A tryptophan lying beside three consecutive aspartates was the most distinctive residue of this site, on a sugar metabolism cluster protein from Halobacteria. The binder was an 83-residue minibinder. However believable they look, the structures and binding effects here were all computed, never measured.

Target sequence: MPARKLFEDDDEFPEGDRWEALAWDVSKSDKFPEGLKYSFQYLGPADEEILRYDNANDAHGVGRHHRHSRGEVEGIEFEGLRSHIQNFLEEVETIHEQEYA

Starting binder: MVKEMIEEYEKIHGKPLGPKQVLINVRVLIIMALVENVGDGGKRKRINEIMREHKKITQAVNQPDYHVIQILKLLREELRRMQ

Backbone model:
Amino acid sequence: MPARKLFEDDDEFPEGDRWEALAWDVSKSDKFPEGLKYSFQYLGPADEEILRYDNANDAHGVGRHHRHSRGEVEGIEFEGLRSHIQNFLEEVETIHEQEYA
Amino acid sequence: MVKEMIEEYEKIHGKPLGPKQVLINVRVLIIMALVENVGDGGKRKRINEIMREHKKITQAVNQPDYHVIQILKLLREELRRMQ
């Protein structure tokens, strides 16, 4: 699959939790109707997955765009890469504040 | 897209936003500048330097609106230089 990395970014909070975000420009297909592949992940200090947004092809049956939270998966709307990144980072900040406020 | 995002942000400059939300908004602008310049290694290198400055400054920023304006000036200048 021809893929071009659009961006890669990450950050770490002083408490040890951290996030990573990547996106690729890919050929449009039934798997990637927007021509985008992405993986946004928020991990706790022990590398536990707290939150993930992705559109990897899998058999979860919830749609092309998924939100994983504490082992539960649900389908989510995709309204473009900008808003998707914004929503993820806002949710990360909310969870971080809840865990360490 | 990034030029429009910068203009929109400057129009709302001075409206009360939480400091964390301001820093998130600027982060997204920098990310989208990378996306808009895929394939341009020189611009991407400069945009990544701006990202690094953003990361360094946000740790204890007491005046996020001022920081935001400085980052936006750097982004606008870098995006313009290759014209």

The target's strands supplied that tryptophan, Trp19, along with Leu6, Phe7 and the acidic run from Asp9 to Asp11. Alongside them, a target helix offered hydrophobic Leu81, Ile85 and Leu89 and acidic Glu90, Glu93 and Glu97. The binder's first helix met both surfaces, while its second reached the strand side. Each step made replacements in the best design so far, which I call the template.

Step 1 combined M32A, L34S, R44K and K55Y, and the variant was predicted to be a far weaker binder than the template. Binder Met32 and Leu34 had rested against target Arg82 and Phe7. On the binder's second helix, Arg44 had hydrogen-bonded to the backbone of target Leu6, and Lys55 had formed a salt bridge with target Asp9. No reliable pose emerged, so lost packing and lost charge were both possible causes.

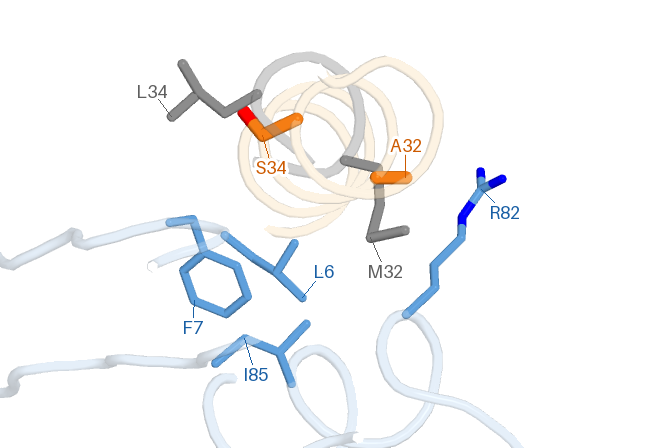
M32A and L34S, with old side chains in gray, new ones in orange, and target Leu6, Phe7, Arg82 and Ile85 in blue. Dashes in these pictures mark polar contacts in a single prediction; the text goes by what most predictions agree on, which may be fewer bonds.

With Q21M in step 2, the binder's modelled hold on the target was essentially unchanged. Gln21, on the binder's first helix, had hydrogen-bonded to target Glu90, whereas methionine lay against target Glu90 and Glu93. Extra packing may have made up for the missing bond. The template kept its glutamine.

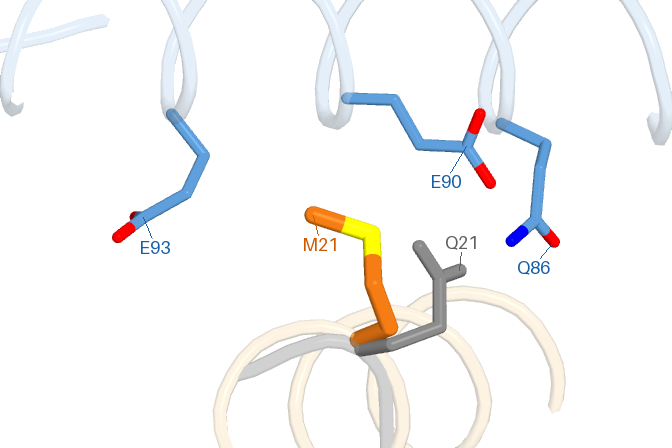
Q21M beside target Gln86, Glu90 and Glu93.

Step 3 compared Q21H, I24L, V28E and L34F with the template, and predicted binding was judged far worse. Binder Ile24 had fitted against target Leu89, Glu90 and Glu93, and binder Val28 against target Gln86. The variant could not be placed with confidence. Burying a glutamate at binder position 28 could have been costly, but the other first-helix replacements were suspects too.

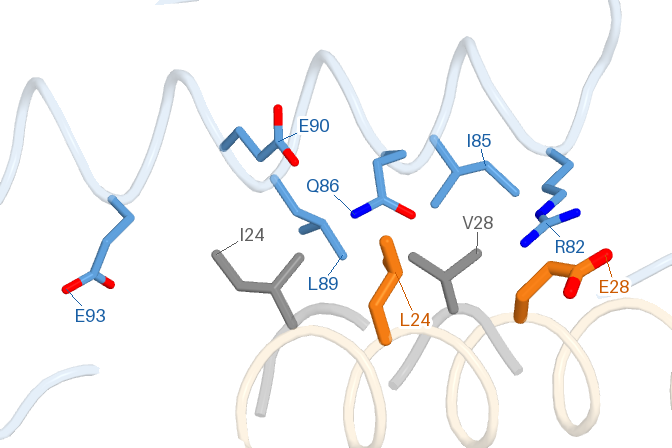
I24L and V28E, overlaid on the earlier design's pose, near target Ile85, Gln86, Leu89, Glu90 and Glu93.

After L74A in step 4, the binder was expected to have about the same affinity as the template. Neither leucine nor alanine at this second-helix position made lasting contact with the target, which fitted the neutral result. The replacement was not kept.

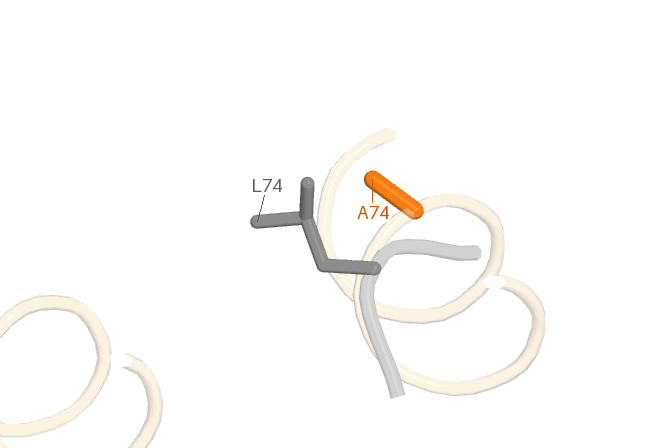
L74A, with the old binder overlaid on the new pose and no target residue near enough to draw.

Given R27F in step 5, computed binding dropped sharply. From the binder's first helix, Arg27 had formed salt bridges with target Asp9 and Asp11, hydrogen-bonded to the backbone of target Asp10 and leaned on target Trp19. The variant had no dependable pose. A phenyl ring cannot donate conventional hydrogen bonds, so it probably suited these carboxylates poorly, even with a tryptophan nearby.

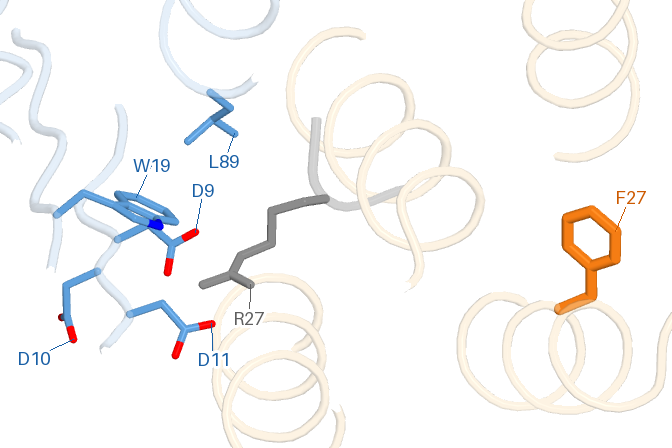
R27F, overlaid on the earlier design's pose, among target Asp9, Asp10, Asp11, Trp19 and Leu89.

Carrying P19I and H67N in step 6, the binder formed a predicted interaction stronger than the template's. Neither position touched the target steadily, before or after, although binder Asn62 now met target Pro14. Removing a proline may have helped the first helix, but the contacts did not establish a cause or separate the replacements. This variant became the template.

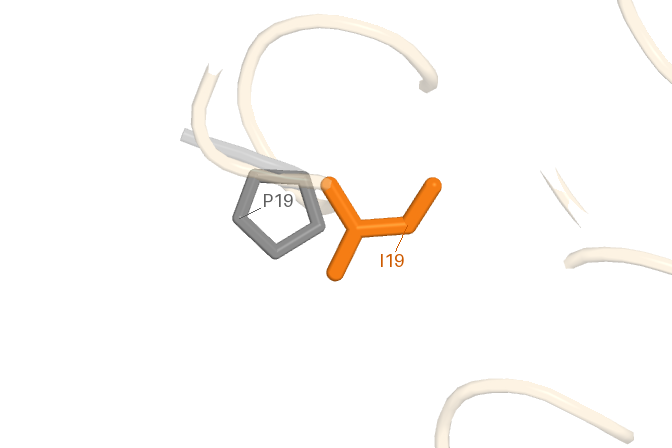
P19I, with no target residue close enough to appear.

Step 7 paired R27K with I31T, giving what was predicted to be a much weaker binder than the template. Binder Ile31 had nestled against target Phe7, Asp9 and Ile85, one helical turn from the arginine and its salt bridges. Threonine is smaller and more polar than isoleucine, and lysine lacks arginine's broad hydrogen-bonding head. Either could have mattered, and there was no trustworthy pose to inspect.

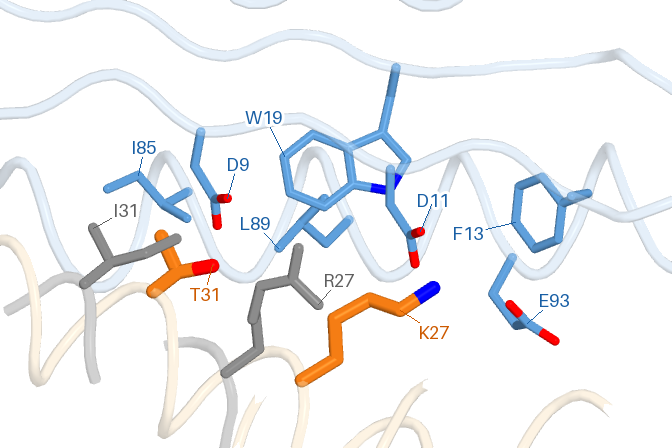
R27K and I31T with target residues including Asp9, Asp11, Trp19 and Ile85.

With V28L and K55M in step 8, the modelled hold loosened greatly. Leucine at binder position 28 reached target Arg82 and Ile85 as well as Gln86, but the hydrogen bond from binder Asn25 to target Gln86 disappeared. Binder Met55 only grazed the acidic run, giving up lysine's salt bridge to target Asp9 and its bond to the Asp10 backbone. The wider packing apparently did not repay the polar losses, though neither replacement was tested alone.

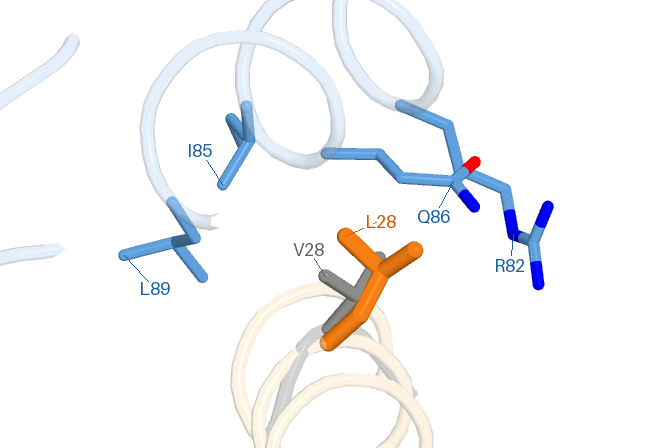
V28L facing target Arg82, Ile85, Gln86 and Leu89.

Step 9 set M1Y and R27K against the template, and computed binding was judged worse. Binder position 1 had no stable target contact with either side chain. Binder Lys27 still paired with target Asp9 and touched Trp19, but lost arginine's links to target Asp11 and the Asp10 backbone. This suggested that positive charge alone could not stand in for arginine, although M1Y may have contributed.

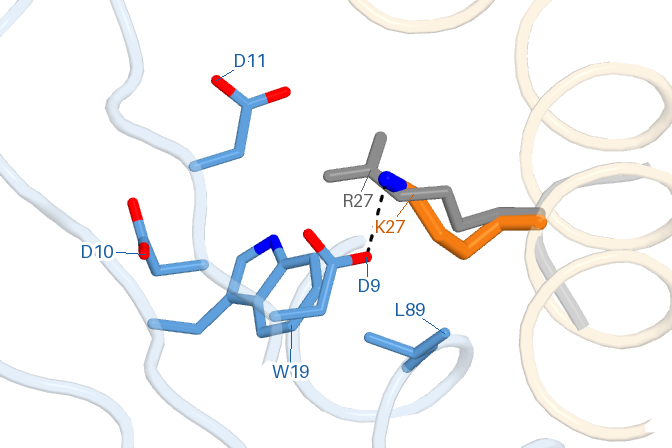
R27K amid target Asp9, Asp10, Asp11, Trp19 and Leu89.

After G18E, V22I, V26I and T58V in step 10, the binder showed a predicted gain in affinity over the template. The three first-helix positions made no persistent target contact, and binder Val58 only brushed target Asp11, as threonine had. Binder Arg27 gained contact with target Leu89. Glutamate favors a helix more than glycine does, so an indirect effect was plausible, but no single replacement could be credited. All four entered the template.

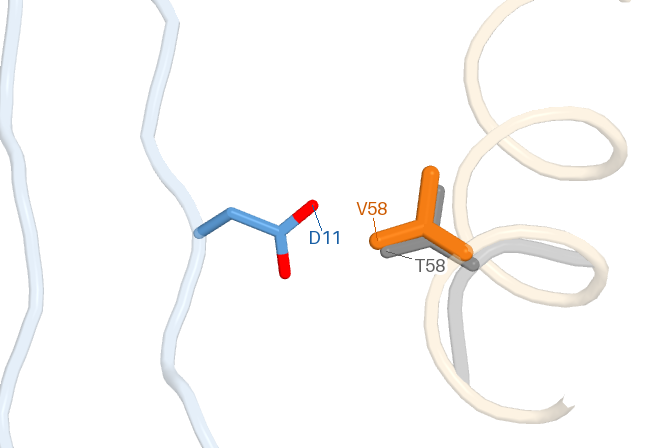
T58V next to target Asp11.

Given P16L in step 11, predicted binding rose. Neither residue at this position engaged the target steadily, yet binder His13 now hydrogen-bonded to target Glu97 and binder Leu17 settled against it. Binder Asp65 also came near that glutamate, a potentially repulsive pairing. Leucine restores the backbone NH that proline lacks, which perhaps let this stretch of the first helix sit better against the target. The replacement was carried forward.

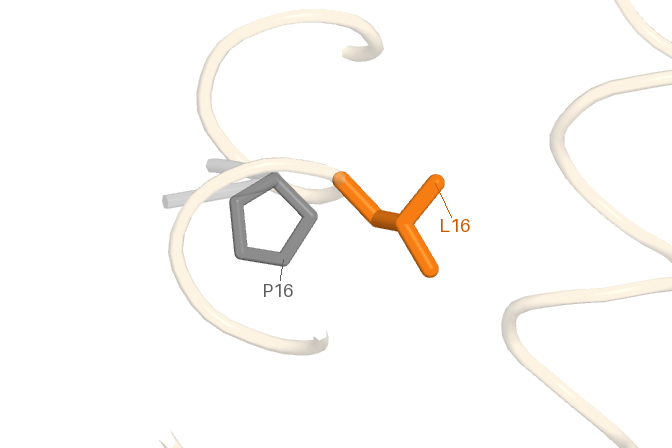
P16L, with no target residue within drawing range.

Carrying N62Y in step 12, the binder formed a modelled interaction that roughly matched the template's. On the binder's second helix, asparagine had touched target Pro14, and tyrosine added packing against target Phe13 and Glu93, with a hydrogen bond to the latter. Binder Lys20 meanwhile lost its packing against that glutamate, so the changes may have cancelled. Asparagine stayed.

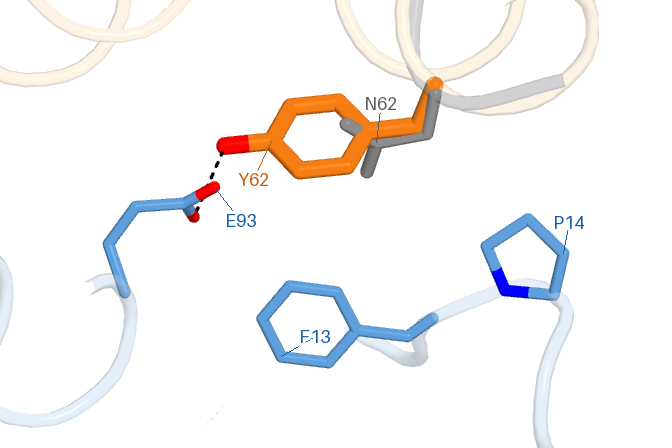
N62Y alongside target Phe13, Pro14 and Glu93.

Step 13 made R27N, and the variant was predicted to bind about as well as the template. Asparagine hydrogen-bonded to target Asp9 and touched Leu89, without arginine's salt bridges, backbone bond or contact with target Trp19. The contacts did not explain why so much could be given up, but a charge at binder position 27 appeared dispensable in this template. Arginine was retained.

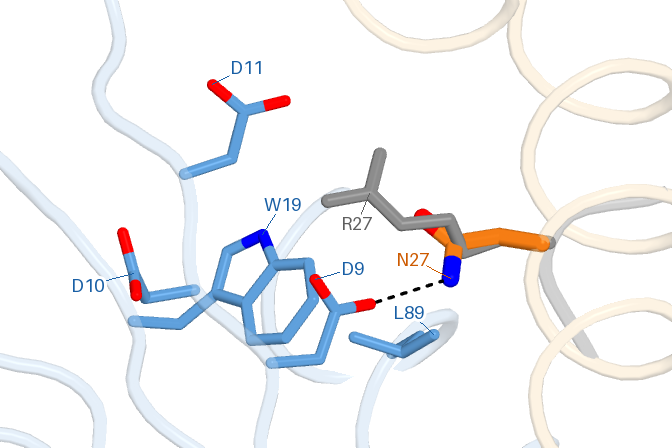
R27N surrounded by target Asp9, Asp10, Asp11, Trp19 and Leu89.

With L17Y and V58I in step 14, the computed hold loosened. Binder Tyr17 spread over target Glu93 and Glu97, where leucine had met only Glu97, while binder position 58 still just skimmed target Asp11. Binder Lys20 gained a salt bridge to target Glu97, but binder Gln21 let go of target Glu90 and binder Arg27 left target Leu89. The larger ring may have shifted the first helix, though V58I could not be ruled out.

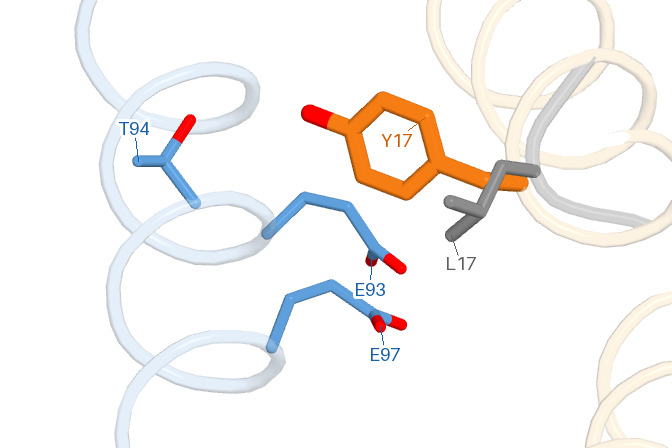
L17Y near target Glu93, Thr94 and Glu97.

Step 15 weighed K20E, N25S, K55N and Q63E against the template, and predicted binding came out far worse. Binder Lys20 had formed a salt bridge with target Glu93, whereas glutamate put negative charge beside both Glu93 and Glu97. Binder Ser25 scarcely reached target Gln86, binder Asn55 lost lysine's grip on the acidic run, and binder position 63 stayed marginal. Repulsion and lost polar bonds probably acted together.

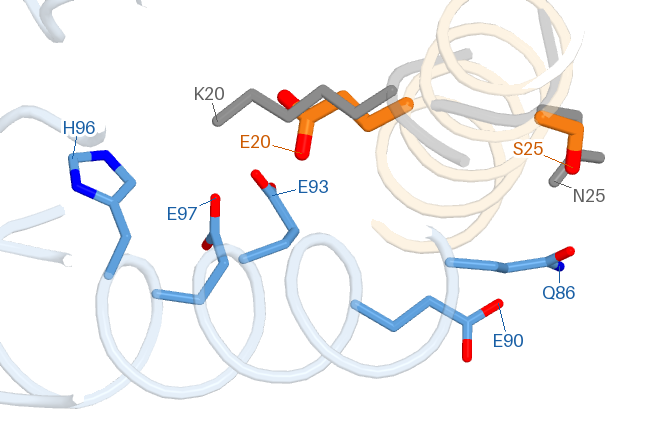
K20E and N25S opposite target Gln86, Glu90, Glu93, His96 and Glu97.

After L17N, R27K, M32Y and I69Y in step 16, the binder was expected to lose a great deal of affinity relative to the template. Binder Asn17 and His13 no longer held target Glu97, although binder Tyr69 now lay against it instead of target Ala101. Binder Lys27 again missed target Asp11 and the Asp10 backbone, and binder Tyr32 kept target Arg82 but lost Leu81. With losses all along the first helix, no one replacement could be blamed.

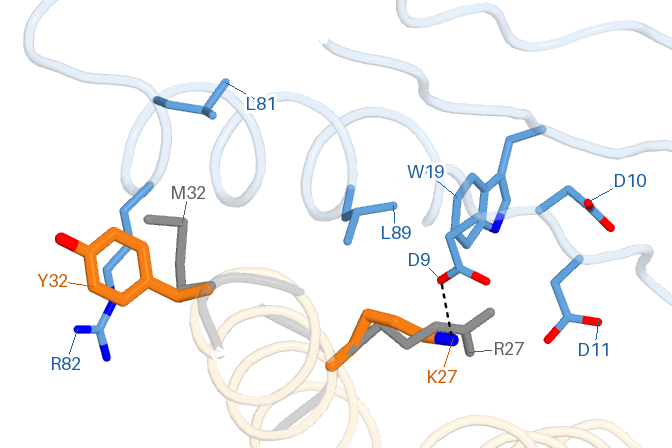
R27K and M32Y with target residues including Asp9, Asp11, Trp19, Leu81 and Arg82.

Given K20M, Q21R, L29Y and Q63L in step 17, modelled binding stayed about level. Binder Met20 still rested on target Glu93 but lacked the salt bridge, while binder Arg21 made a new one with target Glu90. Binder Tyr29 met target Arg82 more fully than leucine had, and binder Leu63 remained peripheral. One charge pair may simply have substituted for another. None of these replacements was adopted.

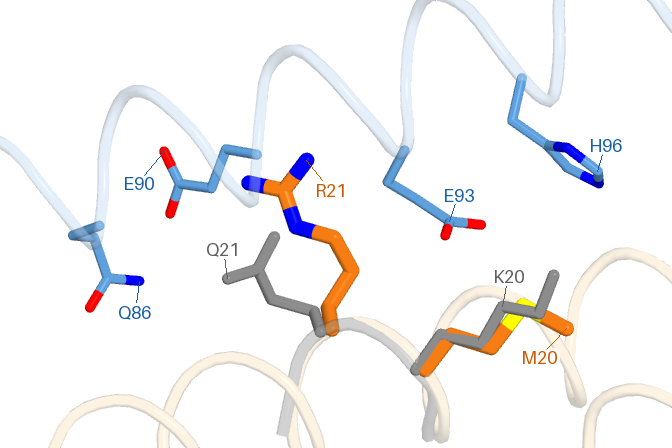
K20M and Q21R across from target Gln86, Glu90, Glu93 and His96.

Carrying K20T, R27Q, V28I and I31M in step 18, the binder formed a predicted interaction far weaker than the template's. Binder Thr20 and Gln27 made no salt bridges, although the glutamine hydrogen-bonded to target Asp9. Binder Ile28 lost valine's contacts with target Arg82 and Ile85, binder Asn25 lost its bond to target Gln86, and binder Met31 additionally reached target Trp19. Since R27N had been tolerated, removing that charge was unlikely to be the whole explanation.

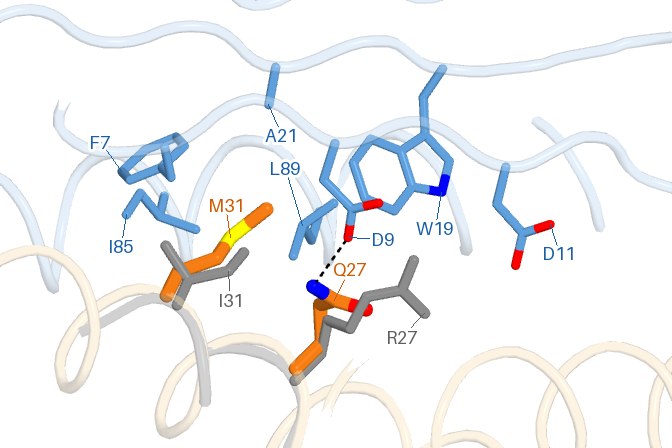
R27Q and I31M with target residues including Phe7, Asp9, Trp19, Ile85 and Leu89.

The best design overall was the template from step 11, predicted to bind far better than the start. It carried P16L, G18E, P19I, V22I, V26I, T58V and H67N.

Final binder: MVKEMIEEYEKIHGKLLEIKQILINIRVLIIMALVENVGDGGKRKRINEIMREHKKIVQAVNQPDYNVIQILKLLREELRRMQ

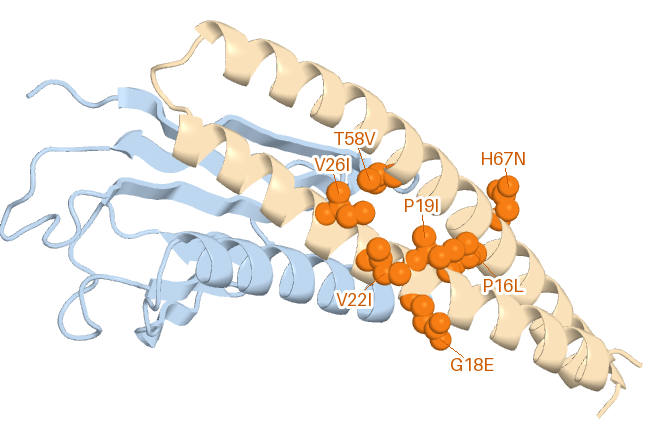
The whole final complex, with the target in pale blue, the binder in pale orange and side chains that differ from the start as orange spheres.

Taken together, the predictions favored an aliphatic binder face of Ile24, Val28, Ile31, Met32, Leu34 and Val35, covering target Leu6, Phe7, Leu81, Ile85 and Leu89. Around it they favored hydrogen-bond donors and positive charges, with binder Arg27 and Lys55 at the aspartate run and binder His13, Lys20, Gln21 and Asn25 along the target helix. Binder position 27 also accepted asparagine, position 21 methionine and position 62 tyrosine. The gains all came from positions with little or no direct contact, most clearly from replacing binder Pro16, so the preferred route was to preserve the interface and adjust the helices carrying it.

The clearest thing to avoid, by these predictions, was phenylalanine at binder position 27. Judging only from combined replacements, they also disfavored lysine there, glutamate at binder position 20, larger side chains at binder position 28, and giving up binder Ile31 or Lys55.